Biochemist: The target is the copper chaperone PCu(A)C from Avibacterium: MKANKKQCLISTALFATLAIAAQAEILVSQASIAATQQAGEPSAIFMQLENNGNENVQLAFVESEIPARFALHGMQQGRMTDLNTIEIPAHQRLSLKHGGQHIMVFDLPNSLKQGETFPISLFFDNGEVVRTKAVVR

The starting design is a 74-residue minibinder: SPERGRRLLASFSPIRRAVLTILVERLIARLGPHFGSSAEGKEQLVREIMEQLREAGLGEAFREAAAAYARELL

What does the site look like?

Structural biologist: It is a patch of strands and loops, where the target's hydrophobic Phe61, Phe123 and Val129 lie among polar residues such as Glu63, Thr85, Ser121, Asp125 and Arg131. All the structures and binding changes we discuss are computed predictions, not experimental observations.

Biochemist: The first variant combines p.Arg30Glu in the binder's helix 2 with p.Leu58Phe in a loop. What do the original residues touch, and what happens?

Structural biologist: The starting design has no reliable placement on the target, so I can't assign them contacts. The variant ranks lower and is not placed reliably either, which leaves no structural explanation. The start remains the incumbent, the best design so far and the base for the next edit.

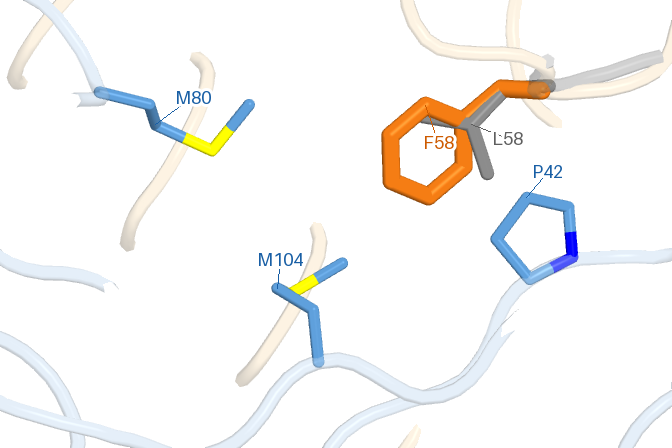
Binder edit p.Leu58Phe near target Pro42, Met80 and Met104, with the old binder overlaid on the new pose; the old side chain is gray, the new one orange and target residues blue. Here and below, any dashes link polar atoms that lie close in one sampled model; the text goes by what most predictions agree on, which may be fewer bonds.

Biochemist: What about p.Arg16Lys in helix 2 together with p.Ala61Glu in helix 4?

Structural biologist: Again, the old contacts are unknown. Predicted affinity rises, and this becomes the incumbent. The binder now has a defined position, with Lys16 lying against target Phe61 and forming a salt bridge to target Glu63. Lysine plausibly suits that pair, offering a hydrocarbon stem to the ring and a positive tip to the acid. Binder Glu61 makes no consistent contact, but the edits come together, so neither gets sole credit.

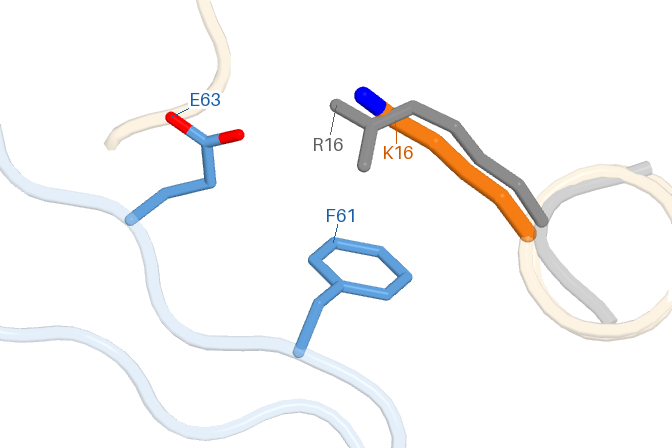
Binder edit p.Arg16Lys beside target Phe61 and Glu63.

Biochemist: How does p.Arg30Met fare on that background?

Structural biologist: Arg30 touches target Ala19, outside the main site. The edit is predicted to be tolerated, with no clear gain, and isn't kept. Methionine meets target Phe15, Ala16 and Ala19, so wider contact with this hydrophobic stretch seems to add little.

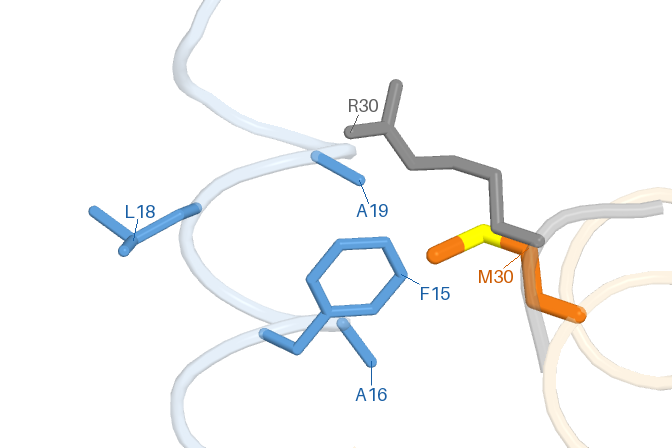
Binder edit p.Arg30Met with target Phe15, Ala16, Leu18 and Ala19.

Biochemist: And next door, p.Leu31Ile?

Structural biologist: Leu31 has no persistent contact with the target. The variant ranks about level, and the incumbent stays. Isoleucine makes no lasting contact either, as might be expected of a conservative swap off the interface.

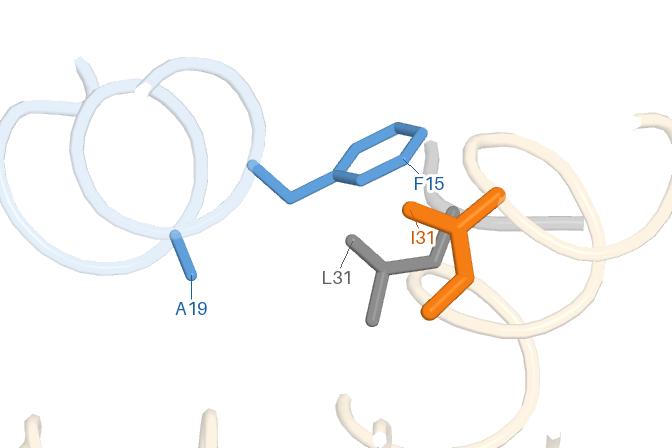
Binder edit p.Leu31Ile with target Phe15 and Ala19.

Biochemist: Still in helix 2, p.Arg26Glu reverses a charge. What follows?

Structural biologist: Arg26 hydrogen-bonds to the backbone of target Asn126 and Gly127. Predicted affinity falls sharply, and the binder can no longer be placed with confidence. The likely problem is losing arginine's long reach and hydrogen-bond donors, which suit backbone carbonyls. Arg26 stays.

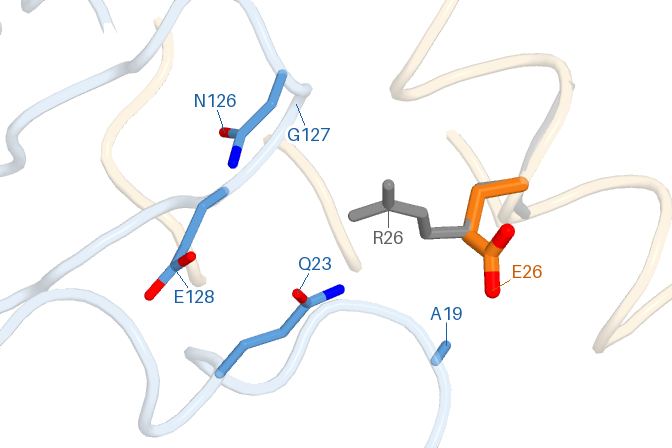
Binder edit p.Arg26Glu, overlaid on the earlier pose, near target Asn126, Gly127 and Glu128.

Biochemist: What does p.Tyr69Ile do in helix 4?

Structural biologist: Tyr69 doesn't consistently touch the target. The variant ranks far higher and becomes the incumbent. Ile69 also stays off the interface, but the binder shifts. Its Ile15 moves from target Ala60 to Thr85, its Arg26 settles against target Gly127, and its Gly59 backbone bonds to target Glu63, while Lys16 loses its salt bridge. Altered packing within the binder may be responsible, though the contacts don't establish that.

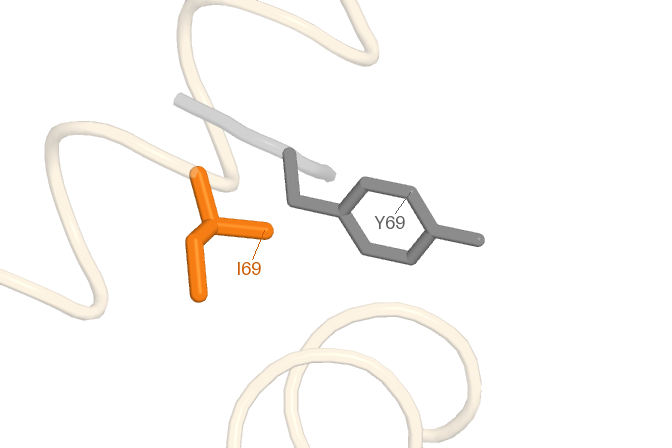
Binder edit p.Tyr69Ile, with no target residue near enough to draw.

Biochemist: Next, p.Ile15Arg in helix 2 comes with p.Ala56Leu in helix 3. How do they do?

Structural biologist: Ile15 rests on target Thr85, and the Ala56 backbone bonds to target Ser121. The pair is computed to be strongly unfavorable and is dropped. Both contacts survive, and binder Val19 gains one with target Phe124, but the bond from binder Gly59 to target Glu63 disappears. That loss may contribute, although I can't tell which edit causes it.

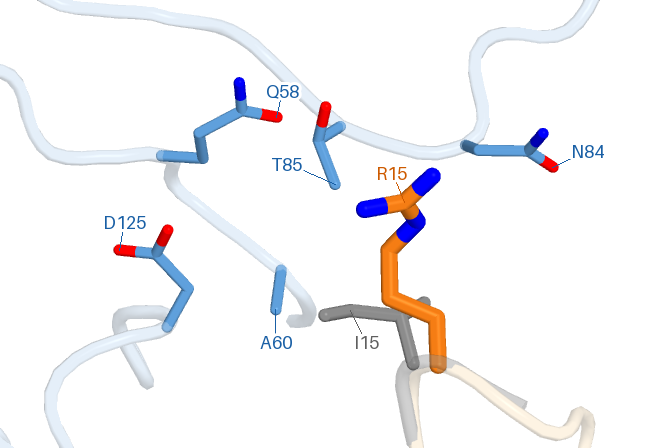
Binder edit p.Ile15Arg among target Gln58, Ala60, Asn84, Thr85 and Asp125.

Biochemist: What happens with p.Arg26Lys?

Structural biologist: Arg26 now leans on target Gly127 as well as bonding to the backbone there and at Asn126. The edit is expected to reduce affinity greatly, so it isn't kept. No dependable binding arrangement emerges. Positive charge alone appears insufficient, perhaps because lysine's single amine can't span two backbone groups as arginine's broad guanidinium can.

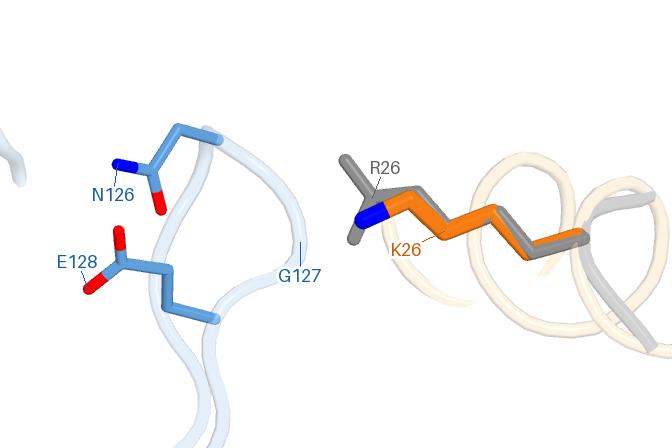
Binder edit p.Arg26Lys, overlaid on the earlier pose, near target Asn126, Gly127 and Glu128.

Biochemist: And p.Leu58Phe, this time alone?

Structural biologist: Leu58 nestles against target Phe61, Glu63 and Phe123. The variant ranks far lower, and its position on the target becomes uncertain. Phenylalanine is still hydrophobic, so I suspect its larger, flat ring is the wrong shape for the space. Leucine stays.

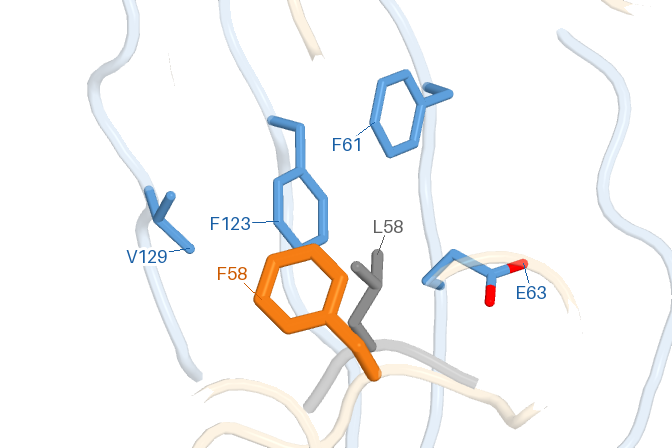
Binder edit p.Leu58Phe, overlaid on the earlier pose, among target Phe61, Glu63, Phe123 and Val129.

Biochemist: How about a small polar residue, with p.Arg26Thr?

Structural biologist: This replaces the arginine that holds the target's Asn126 and Gly127 backbone. It is predicted to be severely damaging, and the incumbent stands. Thr26 makes no stable contact. Its hydroxyl can donate a hydrogen bond, but the side chain is probably too short to reach.

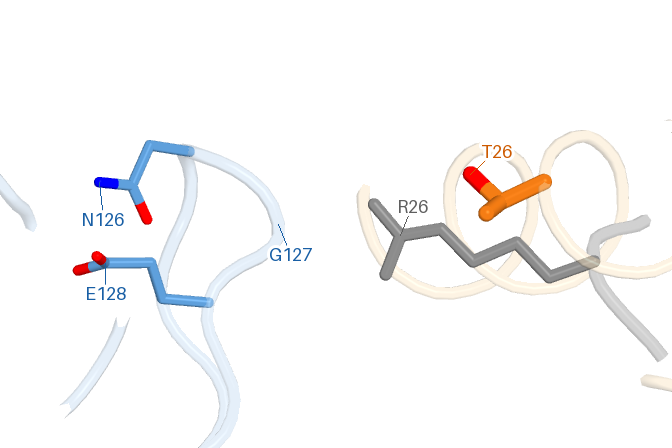
Binder edit p.Arg26Thr with target Asn126, Gly127 and Glu128.

Biochemist: What comes of p.Val19Arg in helix 2?

Structural biologist: Val19 sits against target Phe61 and Asp125. Predicted affinity falls steeply, and no trustworthy placement remains. Although arginine could in principle pair with the aspartate, it probably puts too much bulk and charge where a compact hydrophobic group fits. Valine is retained.

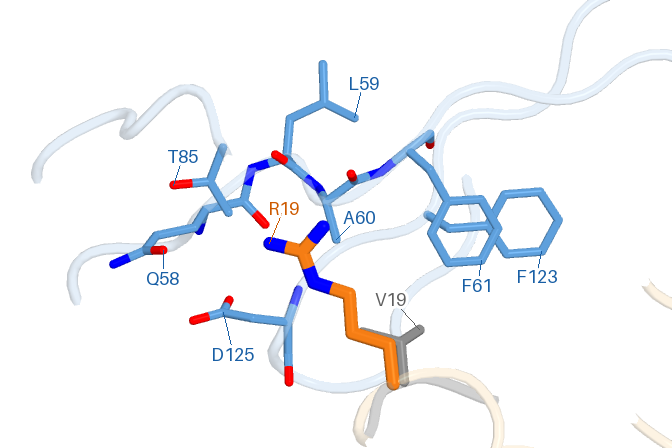
Binder edit p.Val19Arg, overlaid on the earlier pose, near target Phe61, Thr85, Phe123 and Asp125.

Biochemist: And one residue along, p.Leu20Phe?

Structural biologist: Leu20 only grazes target Phe61. The edit is computed to be highly unfavorable and is discarded. With no well-defined complex, the reason is unclear, but the ring might crowd the interface or the binder's own helices.

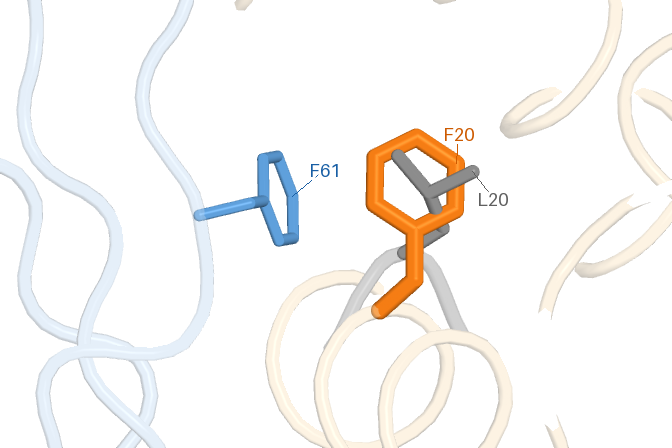
Binder edit p.Leu20Phe beside target Phe61.

Biochemist: Back in helix 3, what does p.Ala56Gln do?

Structural biologist: Ala56 bonds through its backbone to target Ser121. The edit is expected to enhance affinity and joins the incumbent. Gln56 keeps that bond and shows no additional contact here, so the contacts don't explain the gain.

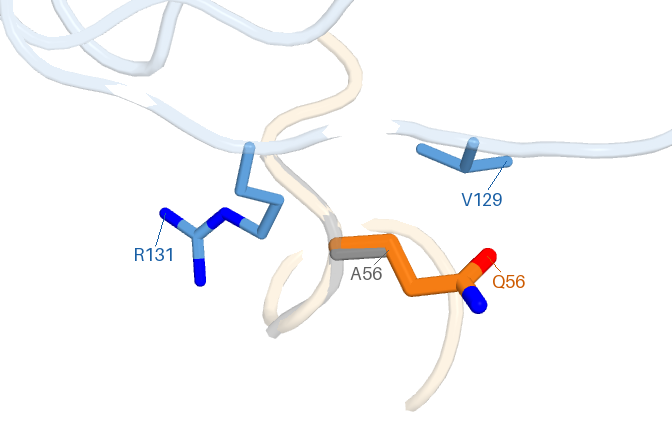
Binder edit p.Ala56Gln with target Val129 and Arg131.

Biochemist: How does the loop respond to p.Leu58Val?

Structural biologist: Leu58 still touches target Phe61, Glu63 and Phe123. The variant ranks much lower and isn't carried forward. Valine reaches only Phe123, and a new contact between binder Leu23 and target Val129 doesn't compensate. Together with the phenylalanine result, this suggests a space matched to leucine's length and shape.

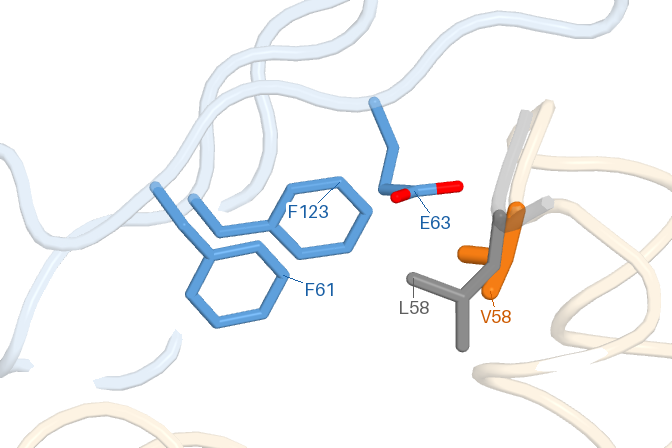
Binder edit p.Leu58Val among target Phe61, Glu63 and Phe123.

Biochemist: What about p.Phe62Ser in helix 4?

Structural biologist: Binder Phe62 lies against target Phe61 and Glu63. Predicted affinity rises, giving a new incumbent. Ser62 hydrogen-bonds to Glu63, and binder Lys16 regains its salt bridge to the same residue. Some contacts go: binder Arg26 stops leaning on target Gly127, binder Gly57 loses a backbone bond with target Ser64, and binder Leu58 leaves Glu63. The target's carboxylate probably does better with polar partners than beside a bulky ring.

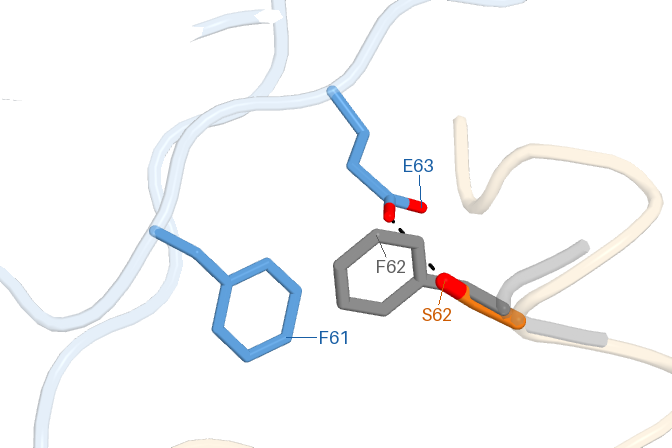
Binder edit p.Phe62Ser beside target Phe61 and Glu63.

Biochemist: And p.Glu55Met in helix 3?

Structural biologist: Glu55 uses its backbone to bond to target Arg131. Predicted affinity is essentially unchanged, so glutamate stays. Methionine makes the same bond, which is presumably why the side chain matters little.

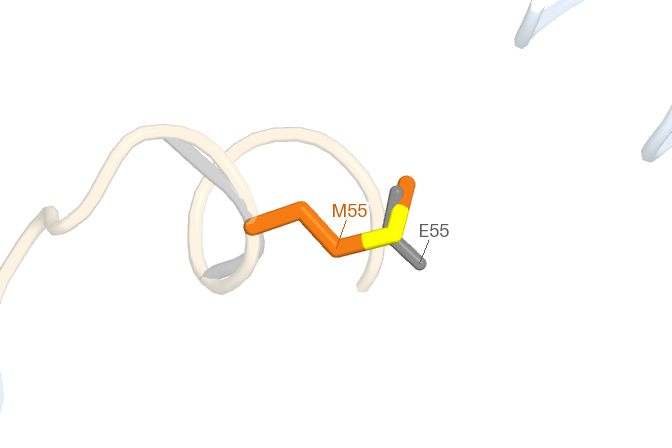
Binder edit p.Glu55Met, with the old binder overlaid on the new pose and no target residue near enough to draw.

Biochemist: How does p.Val19Arg fare in the present incumbent?

Structural biologist: Val19 still contacts target Phe61 and Asp125. Once more the edit is predicted to be very damaging and is left out. The binder again lacks a reliable placement, suggesting that the intervening edits haven't made room for a long, charged residue.

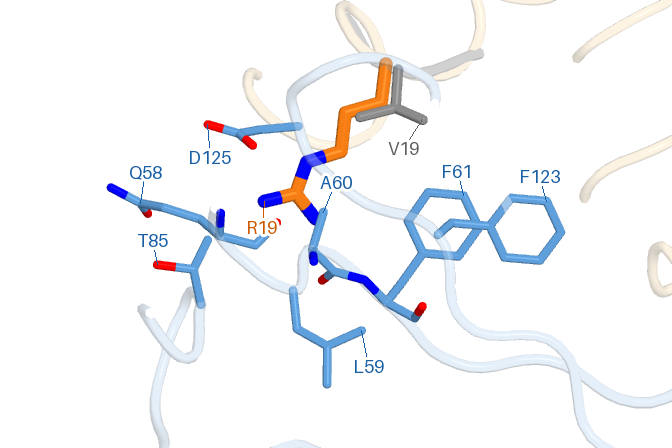
Binder edit p.Val19Arg, overlaid on the earlier pose, among target Ala60, Phe61, Phe123 and Asp125.

Biochemist: What if p.Gln56Ala restores the original residue?

Structural biologist: In this incumbent, Gln56 touches target Val129 besides bonding to Ser121. The reversal is computed to be about neutral, and glutamine is kept. Alanine preserves the backbone bond but loses the Val129 contact. Glutamine's earlier advantage may therefore depend on its surroundings, or be less firm than it first appears.

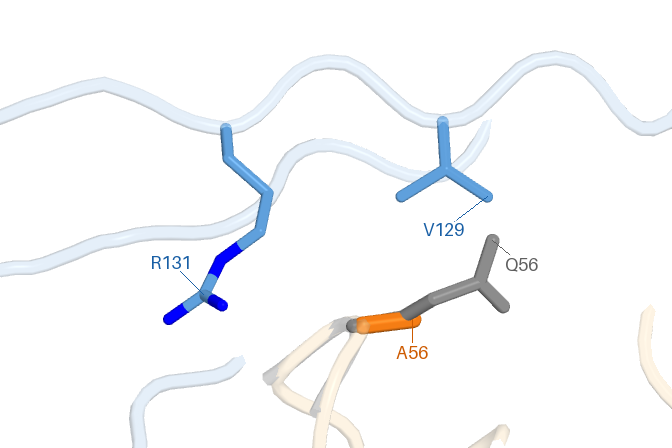
Binder edit p.Gln56Ala with target Val129 and Arg131.

Biochemist: What happens when p.Leu23Phe in helix 2 is paired with p.Leu58Tyr?

Structural biologist: Leu23 rests against target Phe123 and Gly127, and Leu58 against target Phe61 and Phe123. The variant ranks far below the incumbent and has no dependable placement. Two larger rings may overcrowd the area around Phe123. That fits the other edits at binder position 58, but the effect of p.Leu23Phe alone is unknown.

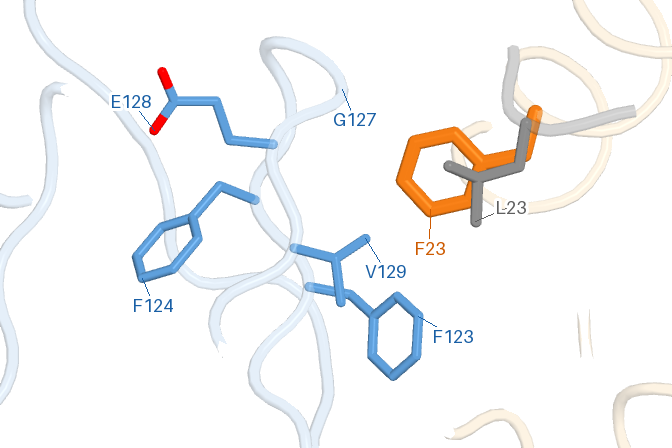
Binder edit p.Leu23Phe near target Phe123, Phe124, Gly127, Glu128 and Val129.

Biochemist: Which design comes out best overall?

Structural biologist: The one carrying p.Arg16Lys, p.Ala56Gln, p.Ala61Glu, p.Phe62Ser and p.Tyr69Ile. It ranks far above the start, and its interface is predicted with confidence. Its sequence is: SPERGRRLLASFSPIKRAVLTILVERLIARLGPHFGSSAEGKEQLVREIMEQLREQGLGEESREAAAAIARELL

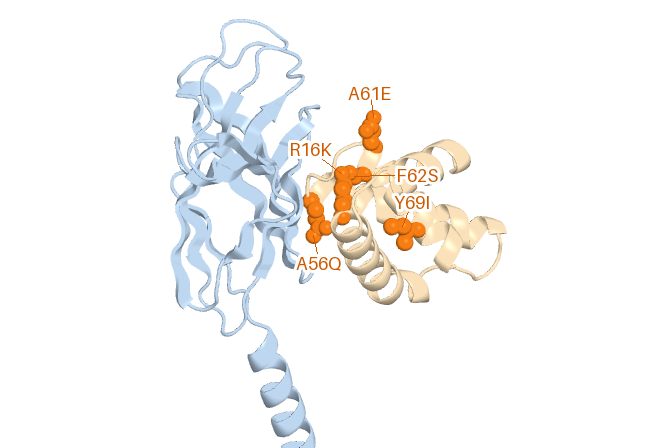
The final complex, with the target pale blue, the binder pale orange and side chains that differ from the start shown as orange spheres.

Biochemist: So what does this target want from a binder?

Structural biologist: The predictions favor closely fitted aliphatic side chains over target Phe61 and Phe123, supplied by binder Val19, Leu20, Leu23 and Leu58, with Ile15 against target Thr85. They argue against arginine at binder position 19, phenylalanine at 20, and either an aromatic ring or the shorter valine at 58.

Around that center, they favor specific polar partners. Binder Arg26 engages the target backbone at Asn126 and Gly127, and lysine, threonine and glutamate all rank far below it. Target Glu63 appears well served by binder Lys16, Ser62 and the Gly59 backbone, with serine preferred to phenylalanine at 62.

Binder positions 55 and 56 bond to target Arg131 and Ser121 through their backbones and look more permissive. The predictions also favor isoleucine over tyrosine at binder position 69, so residues away from the interface deserve attention too.